Our target is an anticodon-binding domain-containing protein: MRKGKKAMFPLWLSPTQIRLIPVSEHFVDYAWEILDKIEEADIRVDLDDRDISMGKKIREAEKEWIPYIAVIGKEEKETGELAVRIRETGGRNNMGLDELIAEINEKTMGLPKKPLPLPKMLSKRAKFV

Our starting binder is an antibody Fv: VH: QVQLQESGPGLVAPSQSLSITCTVSGFSLSSNGVNWVRQPPGKGLEWLGMINYKGNTAYNSALKSRLSISKDNSKSQVFLKMNSLHTDDTARYYCARGIDQAFKYWGQGTTLTVSS VL: DIVLTQSPASLSASVGETVTITCRASGNIDGLLAWYQQKQGKSPQLLVYYADILADGVPSRFSGSGSGTQYSLKINSLQPEDFGSYYCQHRGERQYTFGGGTKLEIK

In silico complex, binder last:
Amino acid sequence: MRKGKKAMFPLWLSPTQIRLIPVSEHFVDYAWEILDKIEEADIRVDLDDRDISMGKKIREAEKEWIPYIAVIGKEEKETGELAVRIRETGGRNNMGLDELIAEINEKTMGLPKKPLPLPKMLSKRAKFV
Amino acid sequence: QVQLQESGPGLVAPSQSLSITCTVSGFSLSSNGVNWVRQPPGKGLEWLGMINYKGNTAYNSALKSRLSISKDNSKSQVFLKMNSLHTDDTARYYCARGIDQAFKYWGQGTTLTVSS
Amino acid sequence: DIVLTQSPASLSASVGETVTITCRASGNIDGLLAWYQQKQGKSPQLLVYYADILADGVPSRFSGSGSGTQYSLKINSLQPEDFGSYYCQHRGERQYTFGGGTKLEIK
């Protein structure tokens, strides 16, 4: 089924496969917990913990062609699920963490897995805007 | 395409109960929440409550004792019930889809008049 | 819970002018603020979410800004179709809250 097509890397080659975006500093520690669980599944994940607007975070993640952008706010922390923006389909849905991991693992089955070549926390990266 | 449509009784007497149905299409209630908002004639928007995709509810604290929200995922319907109606409850009642902590899609609303 | 105060309550402006509507929160809301437009007799429509992200299909003459407790919606080069009411909205600890609204009238 075709919804809309954006330029993208093949998922297994994307430098970051999932970007976690906490909506405020109050959710950074929880997002870090989620990051650790995703990393245990050998999925390249980073976390945008910078003190900048949600608009900048989302626009920059889209400009980098991040295939899965997972937003973490109050509702997501309460339910244990993620608000996910999917580049391939243009979809935005809530997803369980295990569901998201399974989707990525299915799409990368049998392909090389590489570690993230950059610091996992965007605040620890050189600033480029 | 995402749609929400409200249906309700139109006219109800004071002290009676209201039941309004929101029928949705183009998205699943098993993965999305729905919010209820009302607007008295000539006045602003007032959030009433929500039901999330797991069925958990939250309500406007000023109205909580009179409100109940439920859903039927298989029928793609969300239900708003309000007891002990007052004439002040006269308003247009909307359902809306919440995502990214905002209401991107709204129904057209249904008018409730509470009058003896 | 957070209280949102909009100003002005009403505003008249001419086509082509630039207008700014403000929304003040009773406490820090970290940019978690949305703006809606409601034309007479119609449902509200989302304009902006996360303070500064335009919703799909919203003309670029609309923009949102702000941080902390102070937020603004700006409409450049006002068009006849922009008249109506505008509402800000935030999700707090227990519930969603709307501002009281700003009625924009075009002369």
């Amino acid at each position: 089924m075709r919804k809309g097509k954006k330029a993208m890397f093949p998922l297994w080659l994307s430098p970051t496969q999932i970007r976690l975006i906490p909506v405020s500093e109050h959710f950074v520690d929880y997002a870090w917990e989620i990051l650790d669980k995703i990393e245990e599944a050998d999925i390249r994940v980073d976390l945008d913990d910078r003190d900048i607007s949600m608009g900048k975070k989302i626009r920059e993640a889209e400009k980098e062609w991040i295939p899965y952008i997972a937003v973490i706010g109050k509702e997501e922390k309460e339910t244990g699920e993620l608000a996910v923006r999917i580049r391939e389909t243009g979809g935005r849905n809530n997803m369980g963490l295990d569901e998201l991991i399974a989707e990525i693992n299915e799409k990368t089955m049998g392909l090389p897995k590489k570690p993230l070549p950059l610091p996992k926390m965007l605040s620890k990266r050189a600033k480029f805007v | 395409q995402v749609q929400l449509q409200e249906s309700g009784p139109g006219l109800v007497a004071p002290s009676q109960s209201l039941s309004i149905t929101c029928t949705v299409s183009g998205f699943s209630l098993s993965s999305n929440g729905v919010n209820w908002v009302r607007q008295p004639p000539g006045k602003g928007l007032e959030w009433l409550g929500m039901i999330n995709y797991k069925g958990n509810t939250a309500y406007n604290s000023a109205l909580k004792s009179r409100l109940s929200i439920s859903k039927d995922n298989s029928k793609s319907q969300v239900f708003l019930k309000m007891n002990s109606l007052h004439t002040d409850d006269t308003a247009r009642y909307y359902c809306a889809r919440g995502i990214d902590q905002a209401f991107k899609y709204w129904g057209q609303g249904t008018t409730l008049t509470v009058s003896s | 819970d957070i209280v949102l105060t909009q100003s002005p309550a009403s505003l008249s402006a001419s086509v082509g002018e630039t207008v700014t509507i403000t929304c003040r929160a009773s406490g820090n809301i970290d940019g978690l603020l949305a703006w809606y437009q409601q034309k007479q007799g119609k449902s509200p429509q989302l304009l902006v979410y996360y303070a500064d992200i335009l919703a799909d299909g919203v003309p670029s003459r609309f923009s949102g800004s702000g941080s902390g407790t102070q937020y603004s919606l700006k409409i450049n080069s006002l068009q006849p179709e922009d008249f109506g009411s505008y509402y800000c909205q935030h999700r707090g600890e227990r519930q969603y809250t709307f501002g009281g609204g700003t009625k924009l009238e075009i002369k």

Every structure and binding outcome here comes from computation, not from experiment.

Step one is L:Y50→Q (H: and L: mark the binder's heavy and light chains, each numbered sequentially; target residues have no prefix). This CDR-L2 tyrosine rests against the target's V23, M54 and I58. The substitution is predicted to impair binding. No reliable pose emerges, probably because a polar amide is a poor replacement for a ring on this hydrophobic patch. The starting design remains our baseline, the best so far.

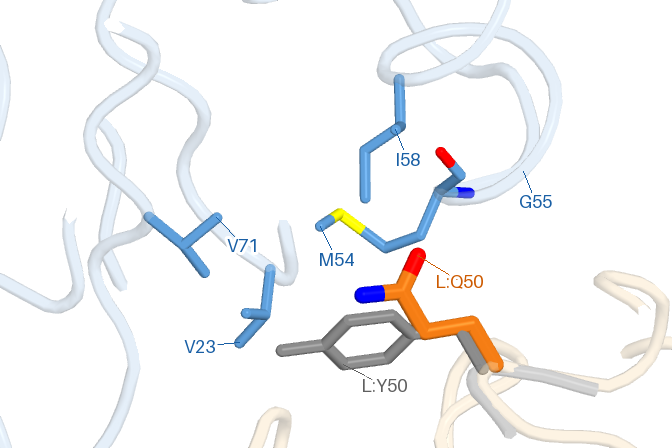
L:Y50→Q is laid onto the earlier pose near V23, M54 and I58, with the old side chain gray, the new one orange and target residues blue. Each close-up shows one of several predicted models, with close polar atoms joined by dashes; the description keeps to bonds found in a majority of the models.

Step two is H:M50→Y + H:N52→S + L:D52→H. The two CDR-H2 residues graze E75 and T79 respectively, while L:D52 forms a salt bridge with R59. Predicted affinity is reduced. The variant cannot be placed with confidence; losing the charge pair may matter, but we cannot separate the three changes.

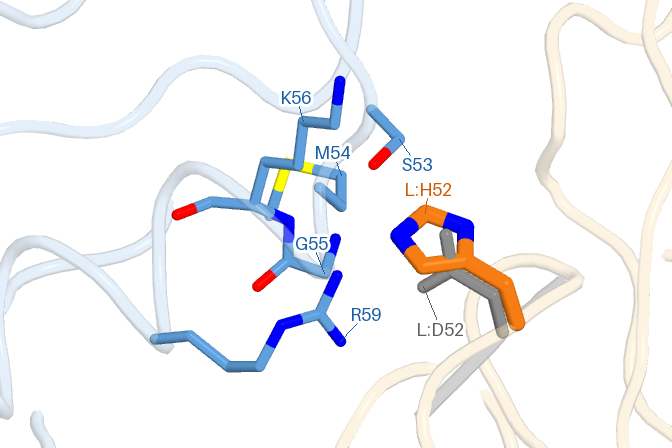
L:D52→H is overlaid on the earlier pose beside G55, K56 and R59.

Step three is L:D52→W + L:I53→V + L:R91→A. The aspartate pairs with R59, the isoleucine lies against helix residues G55 and I58, and the CDR-L3 arginine brushes K74, E75 and E78. The modelled grip is looser than before. With no trustworthy pose, we can only suspect lost charge pairing and thinner packing along the helix.

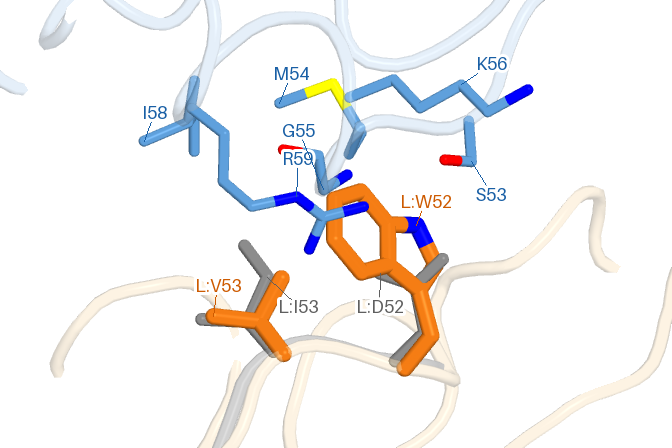
L:D52→W + L:I53→V appear on the earlier pose with G55, I58 and R59.

Step four is H:N52→K + L:Y49→W. The asparagine just reaches T79, and the framework tyrosine hydrogen-bonds to R92. In this binder, the pair is expected to impair binding. The pose becomes uncertain. Tryptophan is bulkier and lacks the tyrosine hydroxyl, though the lysine could equally be responsible.

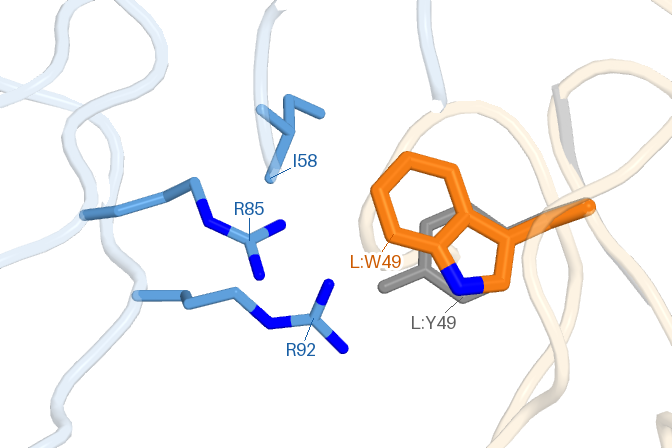
L:Y49→W is superimposed on the earlier pose near I58, R85 and R92.

Step five is H:Y53→T, in CDR-H2, where the ring leans on T79 and E81. Computed affinity improves, and this becomes the baseline. The threonine hydrogen-bonds to E81, suggesting that a small polar side chain suits this spot better than a large ring.

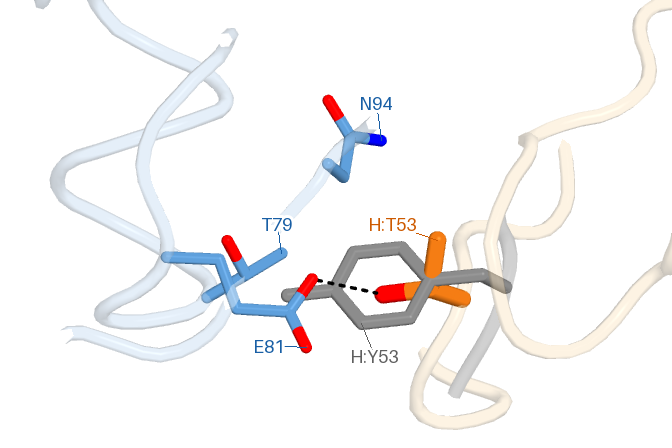
H:Y53→T is shown with T79, E81 and N94.

Step six is H:S31→D + H:Q101→K + L:I53→L. The serine skims N94, the CDR-H3 glutamine lightly touches V23, G73, K74 and E76, and the isoleucine sits on G55. The predicted grip is tighter, so all three carry forward.

H:K101 now bridges to both E75 and E76, L:L53 meets I58 and R59, and H:D31 grazes R92 and N93. The pose shifts: H:K54 pairs with E99, L:D30 moves from S24 to V23, L:D52 bonds to the G55 backbone, and H:T53 loses its bond to E81. A positive charge beside two glutamates is an attractive explanation, although this step does not isolate it.

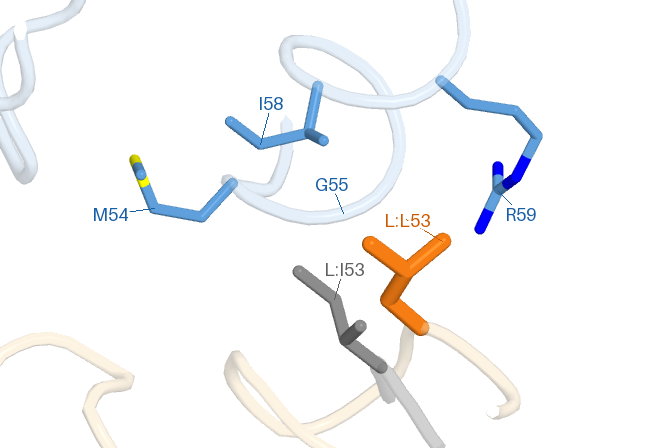
L:I53→L is shown against M54, G55, I58 and R59.

Step seven is H:T53→L + H:I99→R + L:D52→V. The heavy-chain residues make glancing contact with N93 and R92 respectively; the aspartate hydrogen-bonds to S53 and the G55 backbone. Together, the substitutions are predicted to impair binding severely. No dependable pose remains. Valine's side chain cannot hydrogen-bond, and an arginine near R92 may be repelled.

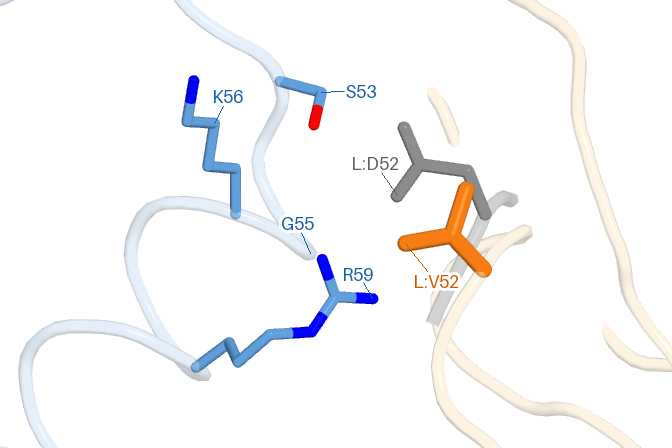
L:D52→V is shown with S53, G55, K56 and R59.

Step eight is H:K54→Y + L:D52→M, replacing the lysine paired with E99 and that same hydrogen-bonding aspartate. Predicted affinity is about unchanged, so the baseline stays. The tyrosine rests on E81 and hydrogen-bonds to E99 and the backbones of N94 and G96, while the methionine lies along G55 and K56. These gains may simply offset the polar contacts given up.

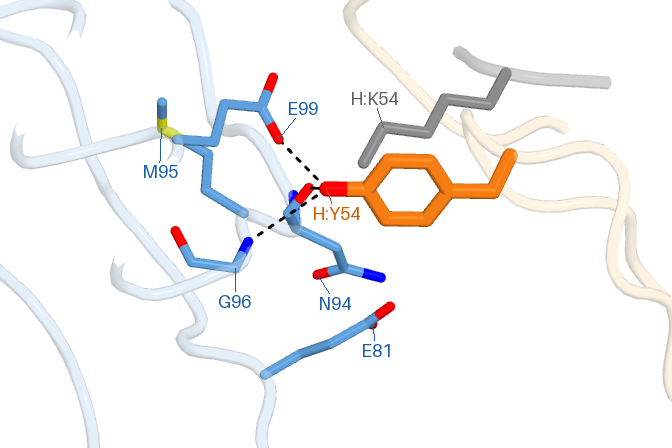
H:K54→Y appears among E81, N94, G96 and E99.

Step nine is L:Y50→I, at the ring covering M54 and I58. The modelled grip is far looser. There is no convincing pose, which suggests that hydrophobicity alone is insufficient: a short, branched side chain probably cannot cover the surface that tyrosine does.

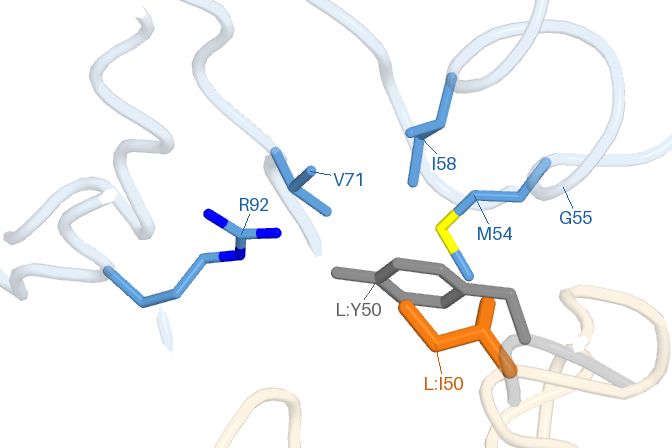
L:Y50→I is shown near M54, I58 and V71.

Step ten is L:D52→E + L:R91→K. The aspartate bonds to S53 and the G55 backbone, and the arginine by now forms a salt bridge with E75. These substitutions improve predicted binding, and both join the baseline. L:E52 keeps the S53 bond and settles against G55, while L:K91 keeps the E75 bridge; elsewhere, H:K54 loses E99. Both charges are conserved, so the benefit may lie in side-chain reach and shape.

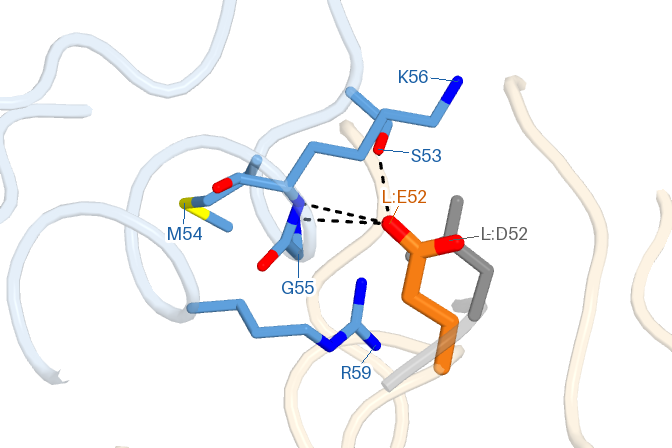
L:D52→E is shown beside S53, G55 and R59.

Step eleven is H:N32→S + H:I99→A + H:K104→D. The asparagine skims the loop from G91 to N93, the isoleucine brushes G90 and G91, and the lysine has no lasting contact. Computed affinity is essentially unchanged, and we keep the baseline.

H:S32 grazes N93, H:A99 rests on R92, and H:D104 stays unengaged. H:D100 gains a salt bridge to R92 as H:D31 loses one, and H:K54 regains E99 as L:Y49 loses a hydrogen bond to R85. It looks like an even trade.

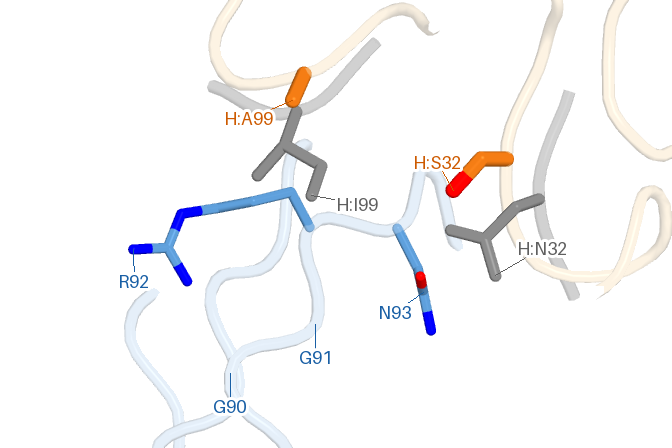
H:N32→S + H:I99→A are shown with G90, G91, R92 and N93.

Step twelve tries L:Y50→Q on the current baseline, where the ring contacts M54, I58 and V71. The predicted grip is much looser. Again no reliable pose appears, so the improvements elsewhere apparently cannot compensate for removing this tyrosine.

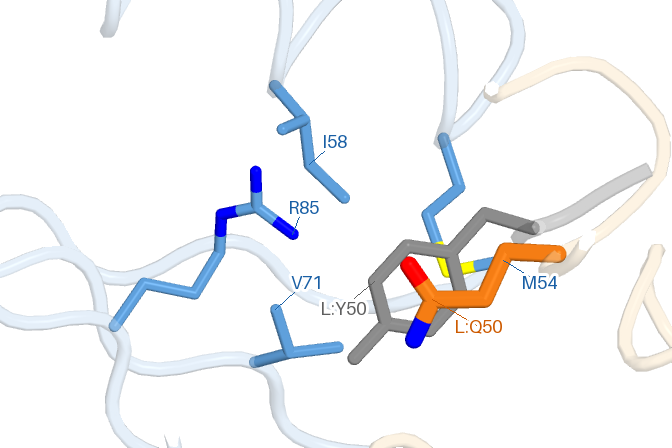
L:Y50→Q is shown with M54, I58, V71 and R85.

Step thirteen is H:K54→G + L:G92→Y + L:R94→P. The lysine currently pairs with E81; in CDR-L3, the glycine just reaches E75 and the arginine has no steady partner. The combination is expected to improve binding, and becomes the baseline.

L:Y92 lies against K74, L:P94 grazes E75, and H:G54 makes no stable contact. L:L32 picks up V23, while L:Y50 loses V71 and L:E93 stops packing against K74 and E75. The new ring may cover the hydrocarbon stem of K74, and proline may stiffen the loop, but neither is tested alone.

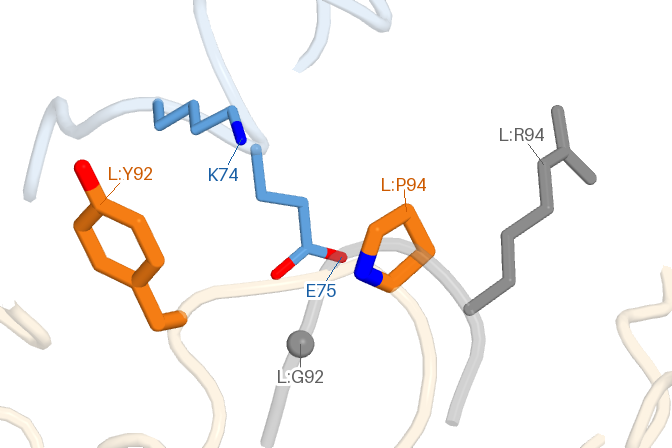
L:G92→Y + L:R94→P appear next to K74 and E75.

Step fourteen is H:M50→H + H:D100→E + L:E52→S. The methionine has no consistent contact, the aspartate nestles against R85 in a salt bridge, and the glutamate engages S53 and G55. Predicted affinity falls sharply.

In a shifted pose, H:E100 bridges to both R85 and R92, L:S52 makes backbone-mediated hydrogen bonds with G55 and R59, and L:D30 bonds to S24. H:H50 finds no partner. These contacts do not explain the loss.

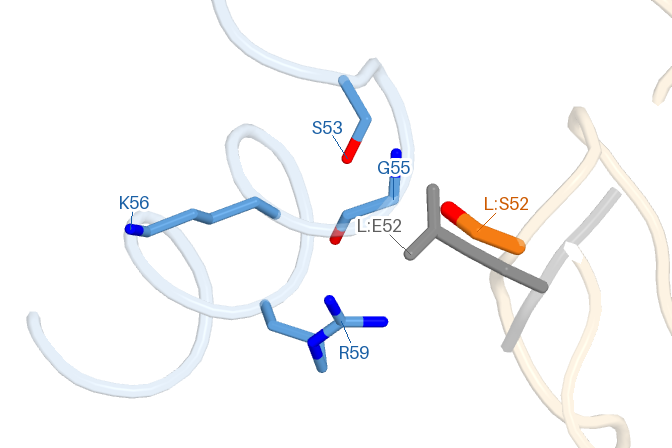
L:E52→S is shown with S53, G55 and R59.

Step fifteen is H:D31→Y + L:K91→R + L:Y92→N. The aspartate brushes R92, the lysine pairs with E75, and the tyrosine covers K74. The computed grip is looser than before.

The pose moves, and H:Y31 contacts N93 and E99, with a hydrogen bond to E99 and a backbone-to-backbone bond with N94. L:R91 retains the E75 bridge, but L:N92 loses touch with the target. Undoing two CDR-L3 choices from favorable steps may outweigh the heavy chain's new contacts.

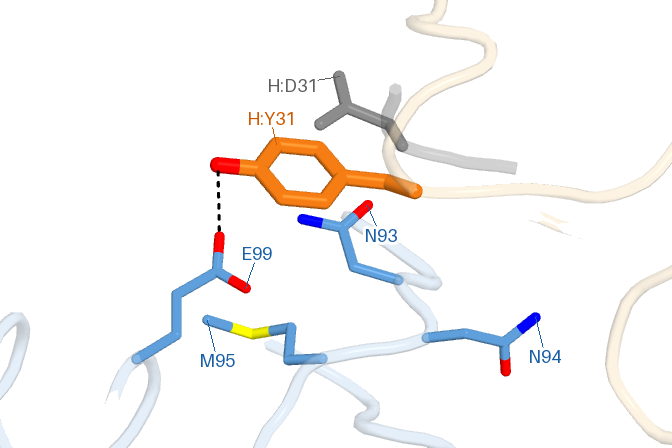
H:D31→Y is shown near N93, N94 and E99, with the old binder laid onto the new pose.

Step sixteen is H:S30→D + H:T53→S + H:K101→N. The serine and threonine only skim R92, whereas the lysine bridges to E75 and E76. These substitutions greatly impair modelled binding.

As the pose shifts, H:N101 keeps only faint contact with V71, E75 and E76. H:S53 bonds to E81, H:D30 has no steady partner, and H:D31 ends up near the like-charged E99. Losing the double salt bridge is a plausible cause, though not an isolated one.

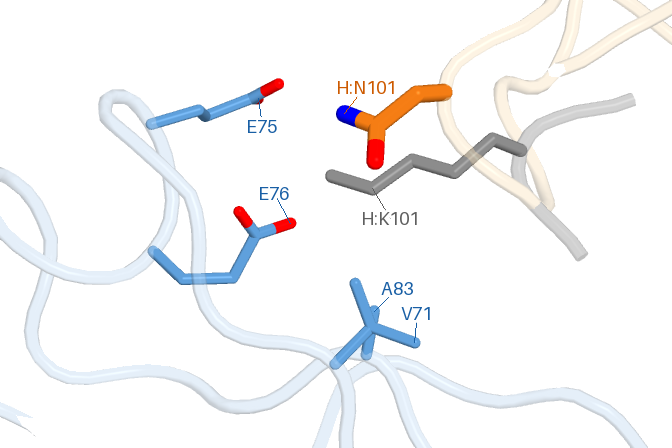
H:K101→N is shown with V71, E75, E76 and A83.

Step seventeen is H:G98→L + H:I99→D + H:D100→S, all in CDR-H3. The glycine grazes R92 and N93, the isoleucine rests on R85 and G91, and the aspartate pairs with R85. Predicted affinity is greatly reduced.

H:L98 meets N93, H:D99 bonds to the G91 backbone, and H:S100 hydrogen-bonds to R85. The light chain also gains contacts with K74 and E75. Presumably these cannot replace the packing and charge pairing at R85.

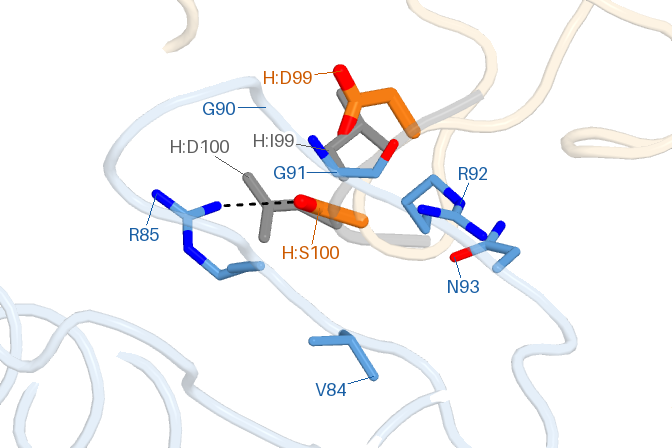
H:I99→D + H:D100→S are shown near R85, G91 and R92.

The best design overall is the one from step thirteen, predicted to bind far better than the start, with a confidently modelled interface. It carries H:S31→D + H:Y53→T + H:K54→G + H:Q101→K and L:D52→E + L:I53→L + L:R91→K + L:G92→Y + L:R94→P.

Here is its sequence: VH: QVQLQESGPGLVAPSQSLSITCTVSGFSLSDNGVNWVRQPPGKGLEWLGMINTGGNTAYNSALKSRLSISKDNSKSQVFLKMNSLHTDDTARYYCARGIDKAFKYWGQGTTLTVSS VL: DIVLTQSPASLSASVGETVTITCRASGNIDGLLAWYQQKQGKSPQLLVYYAELLADGVPSRFSGSGSGTQYSLKINSLQPEDFGSYYCQHKYEPQYTFGGGTKLEIK

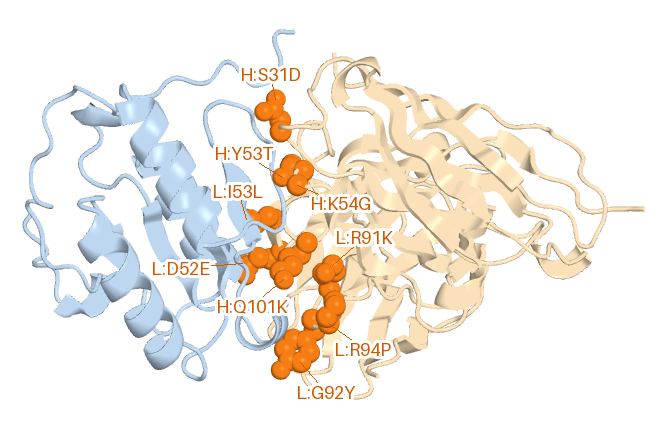
The whole final complex has the target in pale blue, the binder in pale orange, and side chains that differ from the start as orange spheres.

So what does this target want? Most clearly, the predictions favor tyrosine at L:50 over M54 and I58, supported by L:L53 on the same helix and L:D30 and L:L32 on V23. They also favor threonine over tyrosine at H:53, at least in the starting design.

From combined substitutions, we infer a preference for matched charges: lysines at H:101 and L:91 facing the acidic patch of E75 and E76, and aspartate at H:100 facing R85, with H:I99 packed alongside and H:N32 bonded to the R92 backbone. The favored design also has glutamate at L:52 to reach S53, and an aromatic ring at L:92 against K74.

The predictions argue against glutamine or isoleucine at L:50, and against combinations that remove the charge at H:100 or H:101. They also caution against adding contacts for their own sake, since several variants gain bonds and are still expected to bind less well.